Interviewer: What surface does this nanobody cover on its target, the DUF3783 domain-containing protein from Anaerocolumna?

The target sequence is MKETIVLFNIPVREKRLKIGKALLPLGIAVKAADKKDYLQSIDYLAGYKDMSGIKDIYDGSELEGEMIVMAGLSGAKMETVLTALKKAGVQKTCLKAVLTDTNRFWTAPELYEELIKEYNKMNEQP

The starting nanobody is QVQLQESGGGLVQAGGSLRLSCAASGSVTSSDDMGWYRQAPGKQREFVAISTRPGLLYAGSVKGRFTISRDNAKNTVYLQMNSLEPEDTAVYYCNVIDRRNDYWGQGTQVTVSA

This is the structural model for those sequences.
Amino acid sequence: MKETIVLFNIPVREKRLKIGKALLPLGIAVKAADKKDYLQSIDYLAGYKDMSGIKDIYDGSELEGEMIVMAGLSGAKMETVLTALKKAGVQKTCLKAVLTDTNRFWTAPELYEELIKEYNKMNEQP
Amino acid sequence: QVQLQESGGGLVQAGGSLRLSCAASGSVTSSDDMGWYRQAPGKQREFVAISTRPGLLYAGSVKGRFTISRDNAKNTVYLQMNSLEPEDTAVYYCNVIDRRNDYWGQGTQVTVSA
Repeated sequence: MKETIVLFNIPVREKRLKIGKALLPLGIAVKAADKKDYLQSIDYLAGYKDMSGIKDIYDGSELEGEMIVMAGLSGAKMETVLTALKKAGVQKTCLKAVLTDTNRFWTAPELYEELIKEYNKMNEQP
Repeated sequence: QVQLQESGGGLVQAGGSLRLSCAASGSVTSSDDMGWYRQAPGKQREFVAISTRPGLLYAGSVKGRFTISRDNAKNTVYLQMNSLEPEDTAVYYCNVIDRRNDYWGQGTQVTVSA
């Protein structure tokens, strides 16, 4: 799997360009997912081209927040990428996931819902 | 916990067909993804096909030759393998993904002779 960052629900063009510029020196591909493709698996959206896709078009709601998926990165490079994203203005409220064998076939809404459950559980304080 | 039992493997000539079955038991639901991976000798395990809620997904190498299907009442997934080639020779593993965990069967051997 080629080193890739997939952006979900980051609608402001300047922010996407900042992220792209920050990651370009690291040799990491940056892709912006289109909501109409949210029935596709995360793996498919990350560019695993030797894989079939889903024929139907997603017609549901956009994600409630920003999400970024990191694919094919080593642990050391992942830390460098997280630092670069922070410097590019990506906040802690942006949910972040690593593409794994467990979540590779999930859709973006499914992954987002799992991440938001984890985020809310960690921040469950009066 | 999920237990998986594969069946249907065997020896077949090139061009032939086999049908694999995988029965899941335990805490599996119709919303869990169920599918197949395979591992040839000396190679890493590779994706074959999976039934997900939005639809069916196939590796490019098997698209058009293999068909996955699912019986939710029986929690069973099937892999119909047609036009088999020697390169399809592998141990085929059933896989269930329940949001947090991957579950794997013991595998069933498929051998395709030239």

Designer: It covers mostly loops, around target M51 and F105, and reaches a helix at target E110. Binder Y37, F47, I50 and I97 gather around target F105. In CDR2, P54 and L57 lie against target I54, Y58 hydrogen-bonds to target S52, and R53 forms a salt bridge with target E110. Numbering is sequential along each chain, with no antibody scheme. Every structure and binding effect here is computed, with nothing measured.

Interviewer: Would binder mutation L57->Y tighten or loosen the grip on the target?

Designer: Loosen it, by prediction, so the starting design stays as the baseline. Leucine rests against target M51 and I54, whereas the tyrosine mutant has no reliable placement. The larger ring may not fit there.

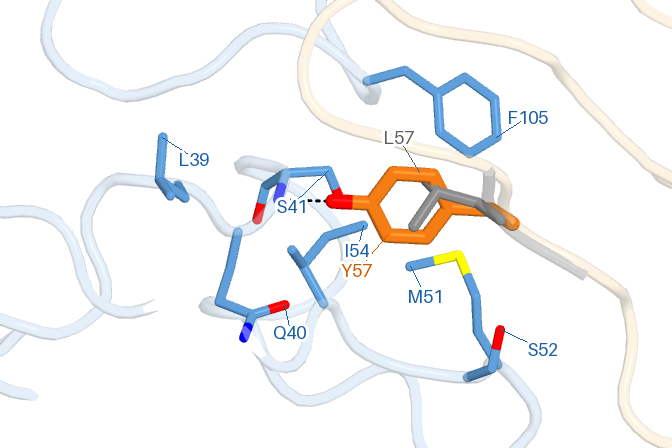
L57->Y near target M51, I54 and F105, with the old side chain gray, the new one orange and target residues blue. Each close-up shows one of several predicted models, with close polar atoms joined by dashes; the description keeps to bonds found in a majority of the models.

Interviewer: Should D33->N go into affinity maturation?

Designer: Yes; predicted binding improves greatly, and this becomes the baseline. Either residue at this CDR1 position only grazes target F105 and W106. Elsewhere, binder L57 gains contact with target G53 and binder R99 with target E114, while binder I97 loses target F105. Those shifts don't clearly explain the gain, but a neutral amide may be easier to bury beside aromatic rings than a charged carboxylate.

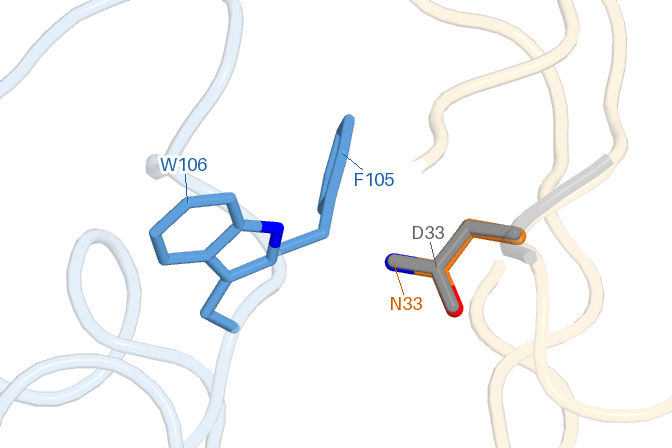
D33->N beside target F105 and W106.

Interviewer: Is R53->G bad news for binding?

Designer: Yes, predicted binding suffers, so arginine stays. Glycine gives up the salt bridge to target E110 and makes no lasting contact, while binder F47 loses its contact with target M51. Either loss could contribute.

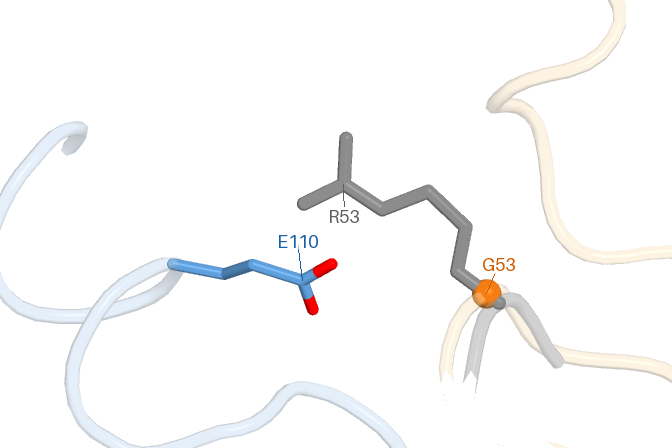
R53->G beside target E110.

Interviewer: Is R53->K/P54->G/L57->F/R99->F a favourable change?

Designer: No, it is predicted to be highly unfavourable and is dropped. In the baseline, the arginines pair with target glutamates, P54 sits against target L39, I54 and T107, and L57 meets the target's M51 loop. The mutant finds no convincing binding position, and no single mutation can be blamed.

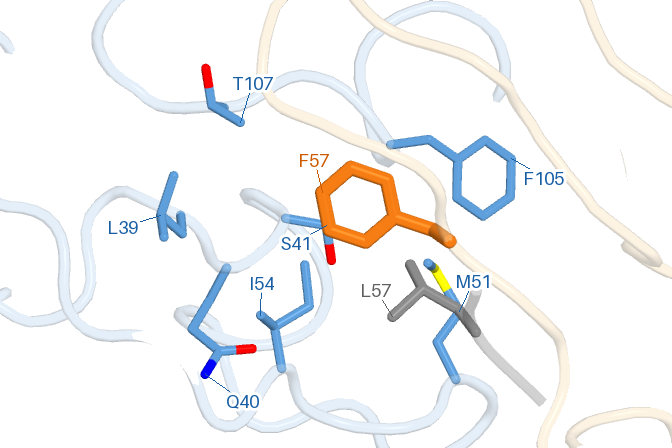
L57->F, one of this mutant's changes, near target M51, I54 and F105.

Interviewer: Is binding worse or better with P54->A/G55->F/A59->V/D102->Y?

Designer: Far worse in the prediction, so the baseline stands. The mutant replaces the well-seated proline and enlarges three residues that only skim the target: G55 by target I54, A59 by target D50 and M51, and CDR3's D102 by target D101 and T102. Crowding is plausible, but the complex is too uncertain to show a cause.

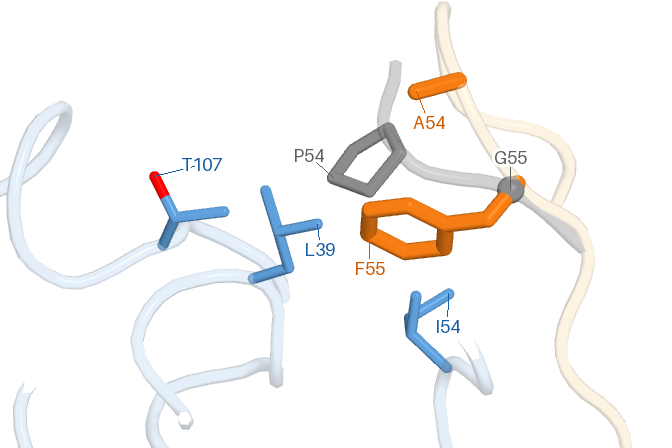
G55->F and P54->A near target L39, I54 and T107, with the mutant laid onto the earlier design's pose.

Interviewer: Would D98->E tighten or loosen the grip?

Designer: Neither, likely; predicted binding is similar, and aspartate stays. This CDR3 residue brushes target T102 and W106, whereas the longer glutamate makes no consistent contact. Binder R99 also loses its packing against target E110 and E114, apparently at little cost.

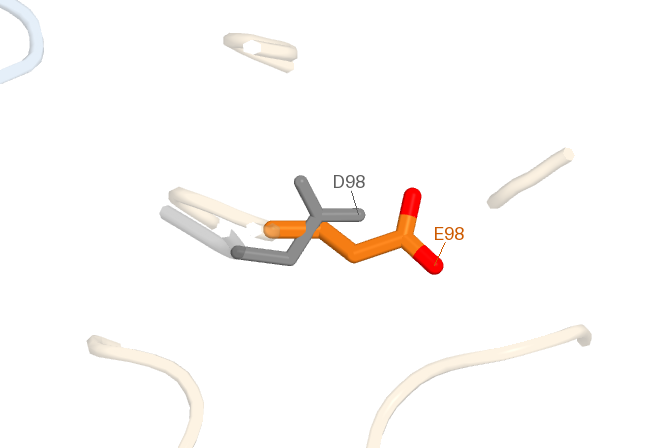
D98->E, with no target residue near enough to draw.

Interviewer: Does G55->N belong in the maturation round?

Designer: No; it is expected to undermine binding severely. Glycine has only glancing contact with target I54, yet the asparagine mutant cannot be placed with confidence. CDR2 may need a backbone shape that glycine adopts easily, or may lack room for a side chain here.

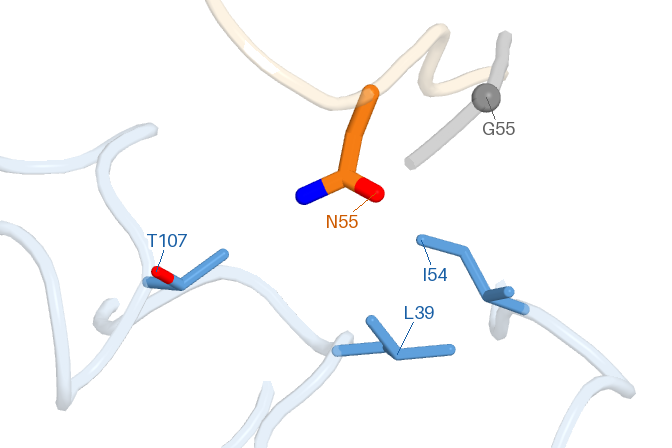
G55->N near target L39, I54 and T107.

Interviewer: Frankly, is Y58->Q bad news?

Designer: No, the prediction is neutral, and tyrosine stays. Both residues make the same hydrogen bonds with target S52. These run through the binder's backbone, which probably explains why the side chain can change.

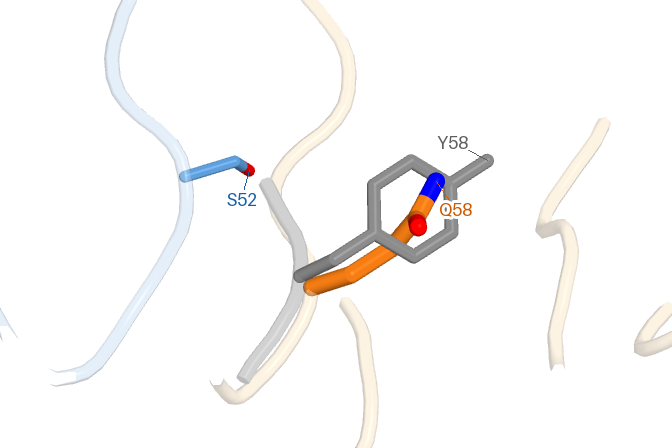
Y58->Q beside target S52.

Interviewer: Could you say whether T52->V is favourable?

Designer: It is strongly unfavourable as modelled, so threonine stays. Both residues just reach target F105 from CDR2, and binder R99 even gains contact with target W106, so the contacts don't explain it. Valine has a methyl where threonine has a hydroxyl, which might help hold the binder's loop in shape.

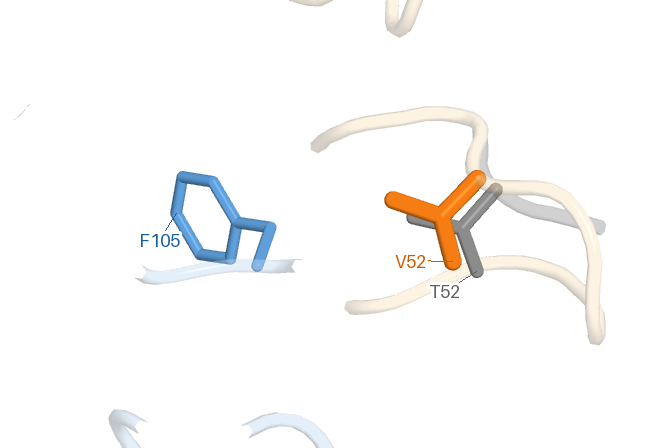
T52->V beside target F105.

Interviewer: Is binding worse or better with L56->M?

Designer: Neither; computed binding is about the same, and leucine stays. It lightly touches target S52 and I54, while methionine only brushes target S52. This CDR2 position seems too peripheral for a similar hydrophobic side chain to matter.

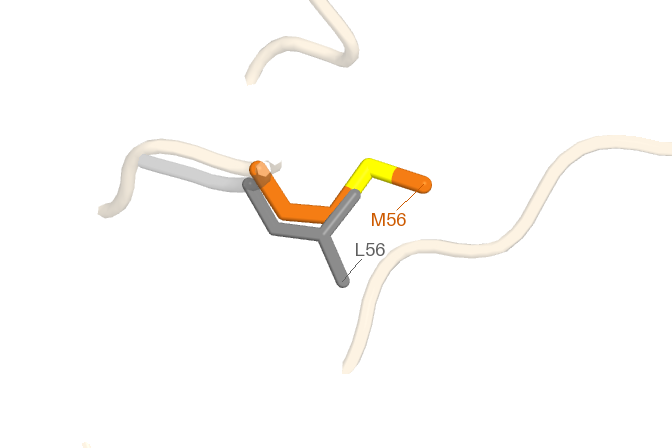
L56->M, with no target residue near enough to draw.

Interviewer: Would L57->I tighten or loosen the grip?

Designer: Tighten it, by prediction, so it joins D33->N in the baseline. Isoleucine keeps the contacts with target M51 and I54 but loses target G53, and binder R99 stops resting against target E110. No added contact accounts for the gain. Isoleucine branches closer to the backbone, which may steady this stretch or suit the space better.

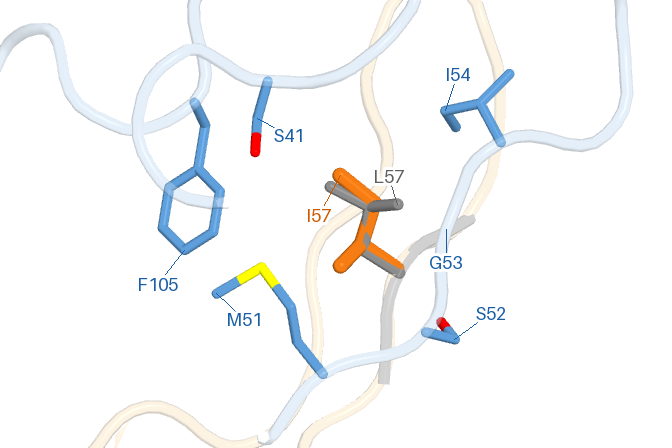
L57->I near target M51, G53, I54 and F105.

Interviewer: Should I50->F go into affinity maturation?

Designer: Optional; predicted binding seems unaffected, so the baseline stands. Both side chains lie against target F105. Binder Y37 gains a hydrogen bond to target R104, while binder R53 loses its salt bridge with target E110, and these may offset each other.

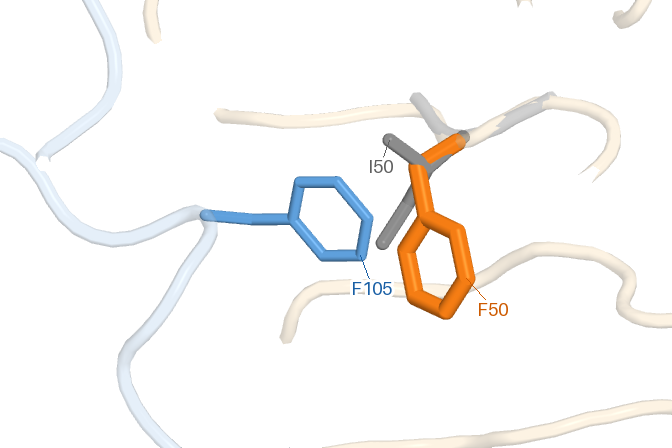
I50->F beside target F105.

Interviewer: Is I50->F/I97->L/R99->I/D102->S bad news for binding?

Designer: No, good news: predicted binding rises, and all four enter the baseline. F50 keeps the contact with target F105. In CDR3, L97 settles against target T102 and F105, where isoleucine had only faint contacts. R99 had salt bridges with target E113 and E114 but sat near the positive target K117; I99 instead lies against target W106 and E114. S102 gives up aspartate's hydrogen bond to target T102.

Elsewhere, binder R100 gains a salt bridge with target E114, binder Y37 hydrogen-bonds to target R104, and binder G60 loses its backbone-to-backbone bond with target D50. Better hydrophobic fit and less charge repulsion may outweigh the losses, but the credit belongs to the combination.

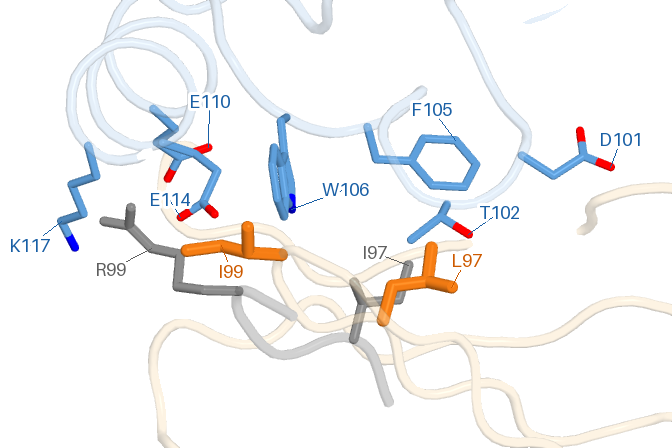
R99->I and I97->L near target T102, F105, W106, E114 and K117.

Interviewer: Is I57->S a favourable change?

Designer: No, it is predicted to be very unfavourable, and isoleucine stays. It leans on target M51, whereas the serine mutant has no dependable bound arrangement. A small polar side chain probably leaves this hydrophobic patch poorly covered.

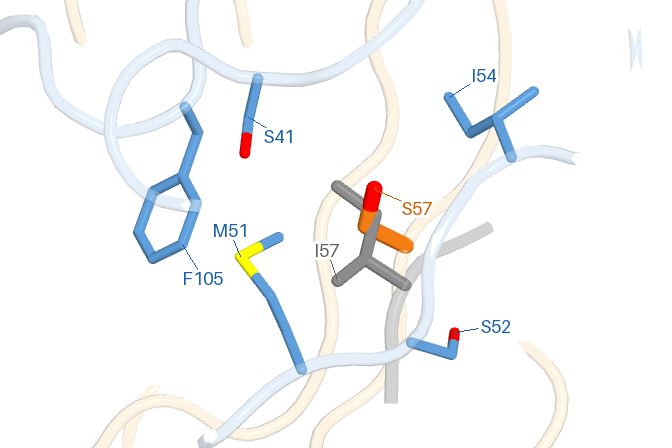
I57->S near target M51, I54 and F105.

Interviewer: Is binding worse or better with T52->S/G55->A/D98->N/R100->S?

Designer: Far worse as computed, so none is kept. The first three positions touch the target only lightly, but R100 forms salt bridges with target E114 and E118 that serine cannot make. Losing that charge or the glycine could be responsible, though the mutant's placement is uncertain and the effects cannot be separated.

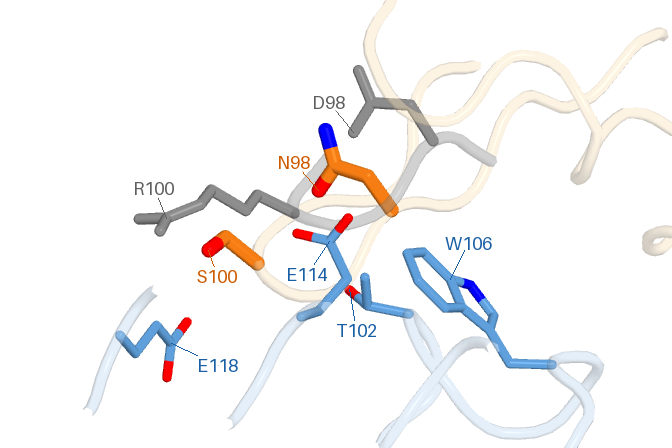
R100->S and D98->N near target T102, W106, E114 and E118.

Interviewer: Would D32->N tighten or loosen the grip?

Designer: Neither, the prediction suggests, so aspartate stays. Neither residue keeps contact with the target. The same substitution helps at neighbouring position 33, so removing a negative charge from CDR1 seems to pay only where it approaches the target.

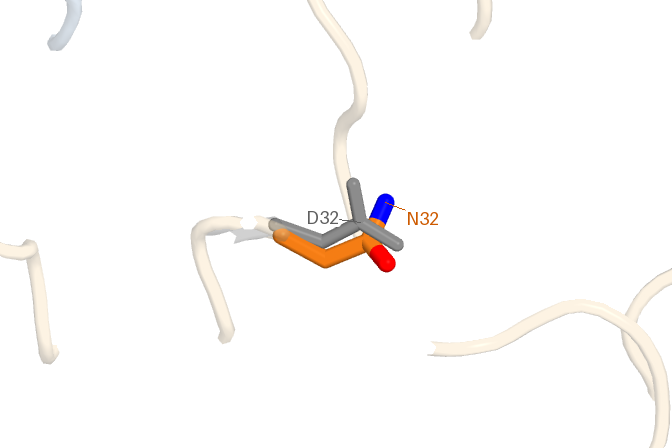
D32->N, with no target residue near enough to draw.

Interviewer: Which design comes out best overall?

Designer: The one carrying D33->N/I50->F/L57->I/I97->L/R99->I/D102->S. It is predicted to bind far better than the start, with a confidently modelled interface.

Its sequence is QVQLQESGGGLVQAGGSLRLSCAASGSVTSSDNMGWYRQAPGKQREFVAFSTRPGLIYAGSVKGRFTISRDNAKNTVYLQMNSLEPEDTAVYYCNVLDIRNSYWGQGTQVTVSA

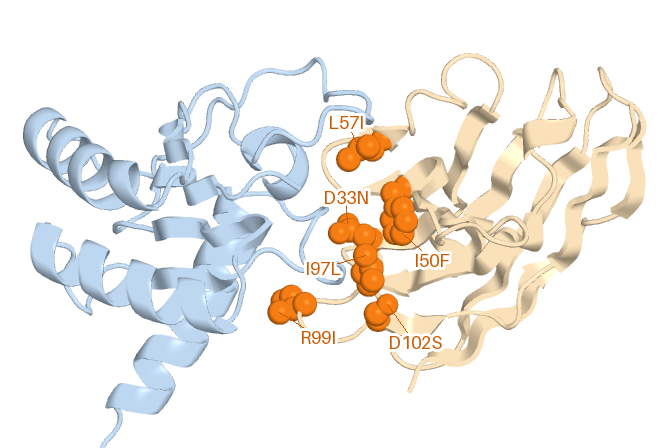
The whole final complex, with the target pale blue, the binder pale orange and side chains that differ from the start as orange spheres.

Interviewer: What does this target want from a binder?

Designer: The predictions favour a hydrophobic centre, with binder F47, F50 and L97 around target F105 and binder I99 against target W106, although the support for F50, L97 and I99 comes only as a group with S102. Beside those target rings, they prefer neutral asparagine to aspartate at binder position 33.

In CDR2, they favour keeping P54 against target L39, I54 and T107, and a medium-sized aliphatic residue at 57 against target M51, with isoleucine the best tried. Around this centre, the backbones of binder Y58 and G60 bond to target S52 and D50, binder Y37 bonds to target R104, and the positive binder R100 meets target E114 and E118.

They argue against tyrosine or serine at binder position 57, glycine at 53, valine at 52 and replacing G55. Binder T52 and G55 make little contact, yet a single change at either sharply weakens predicted binding, so light contact alone does not make a position safe to alter.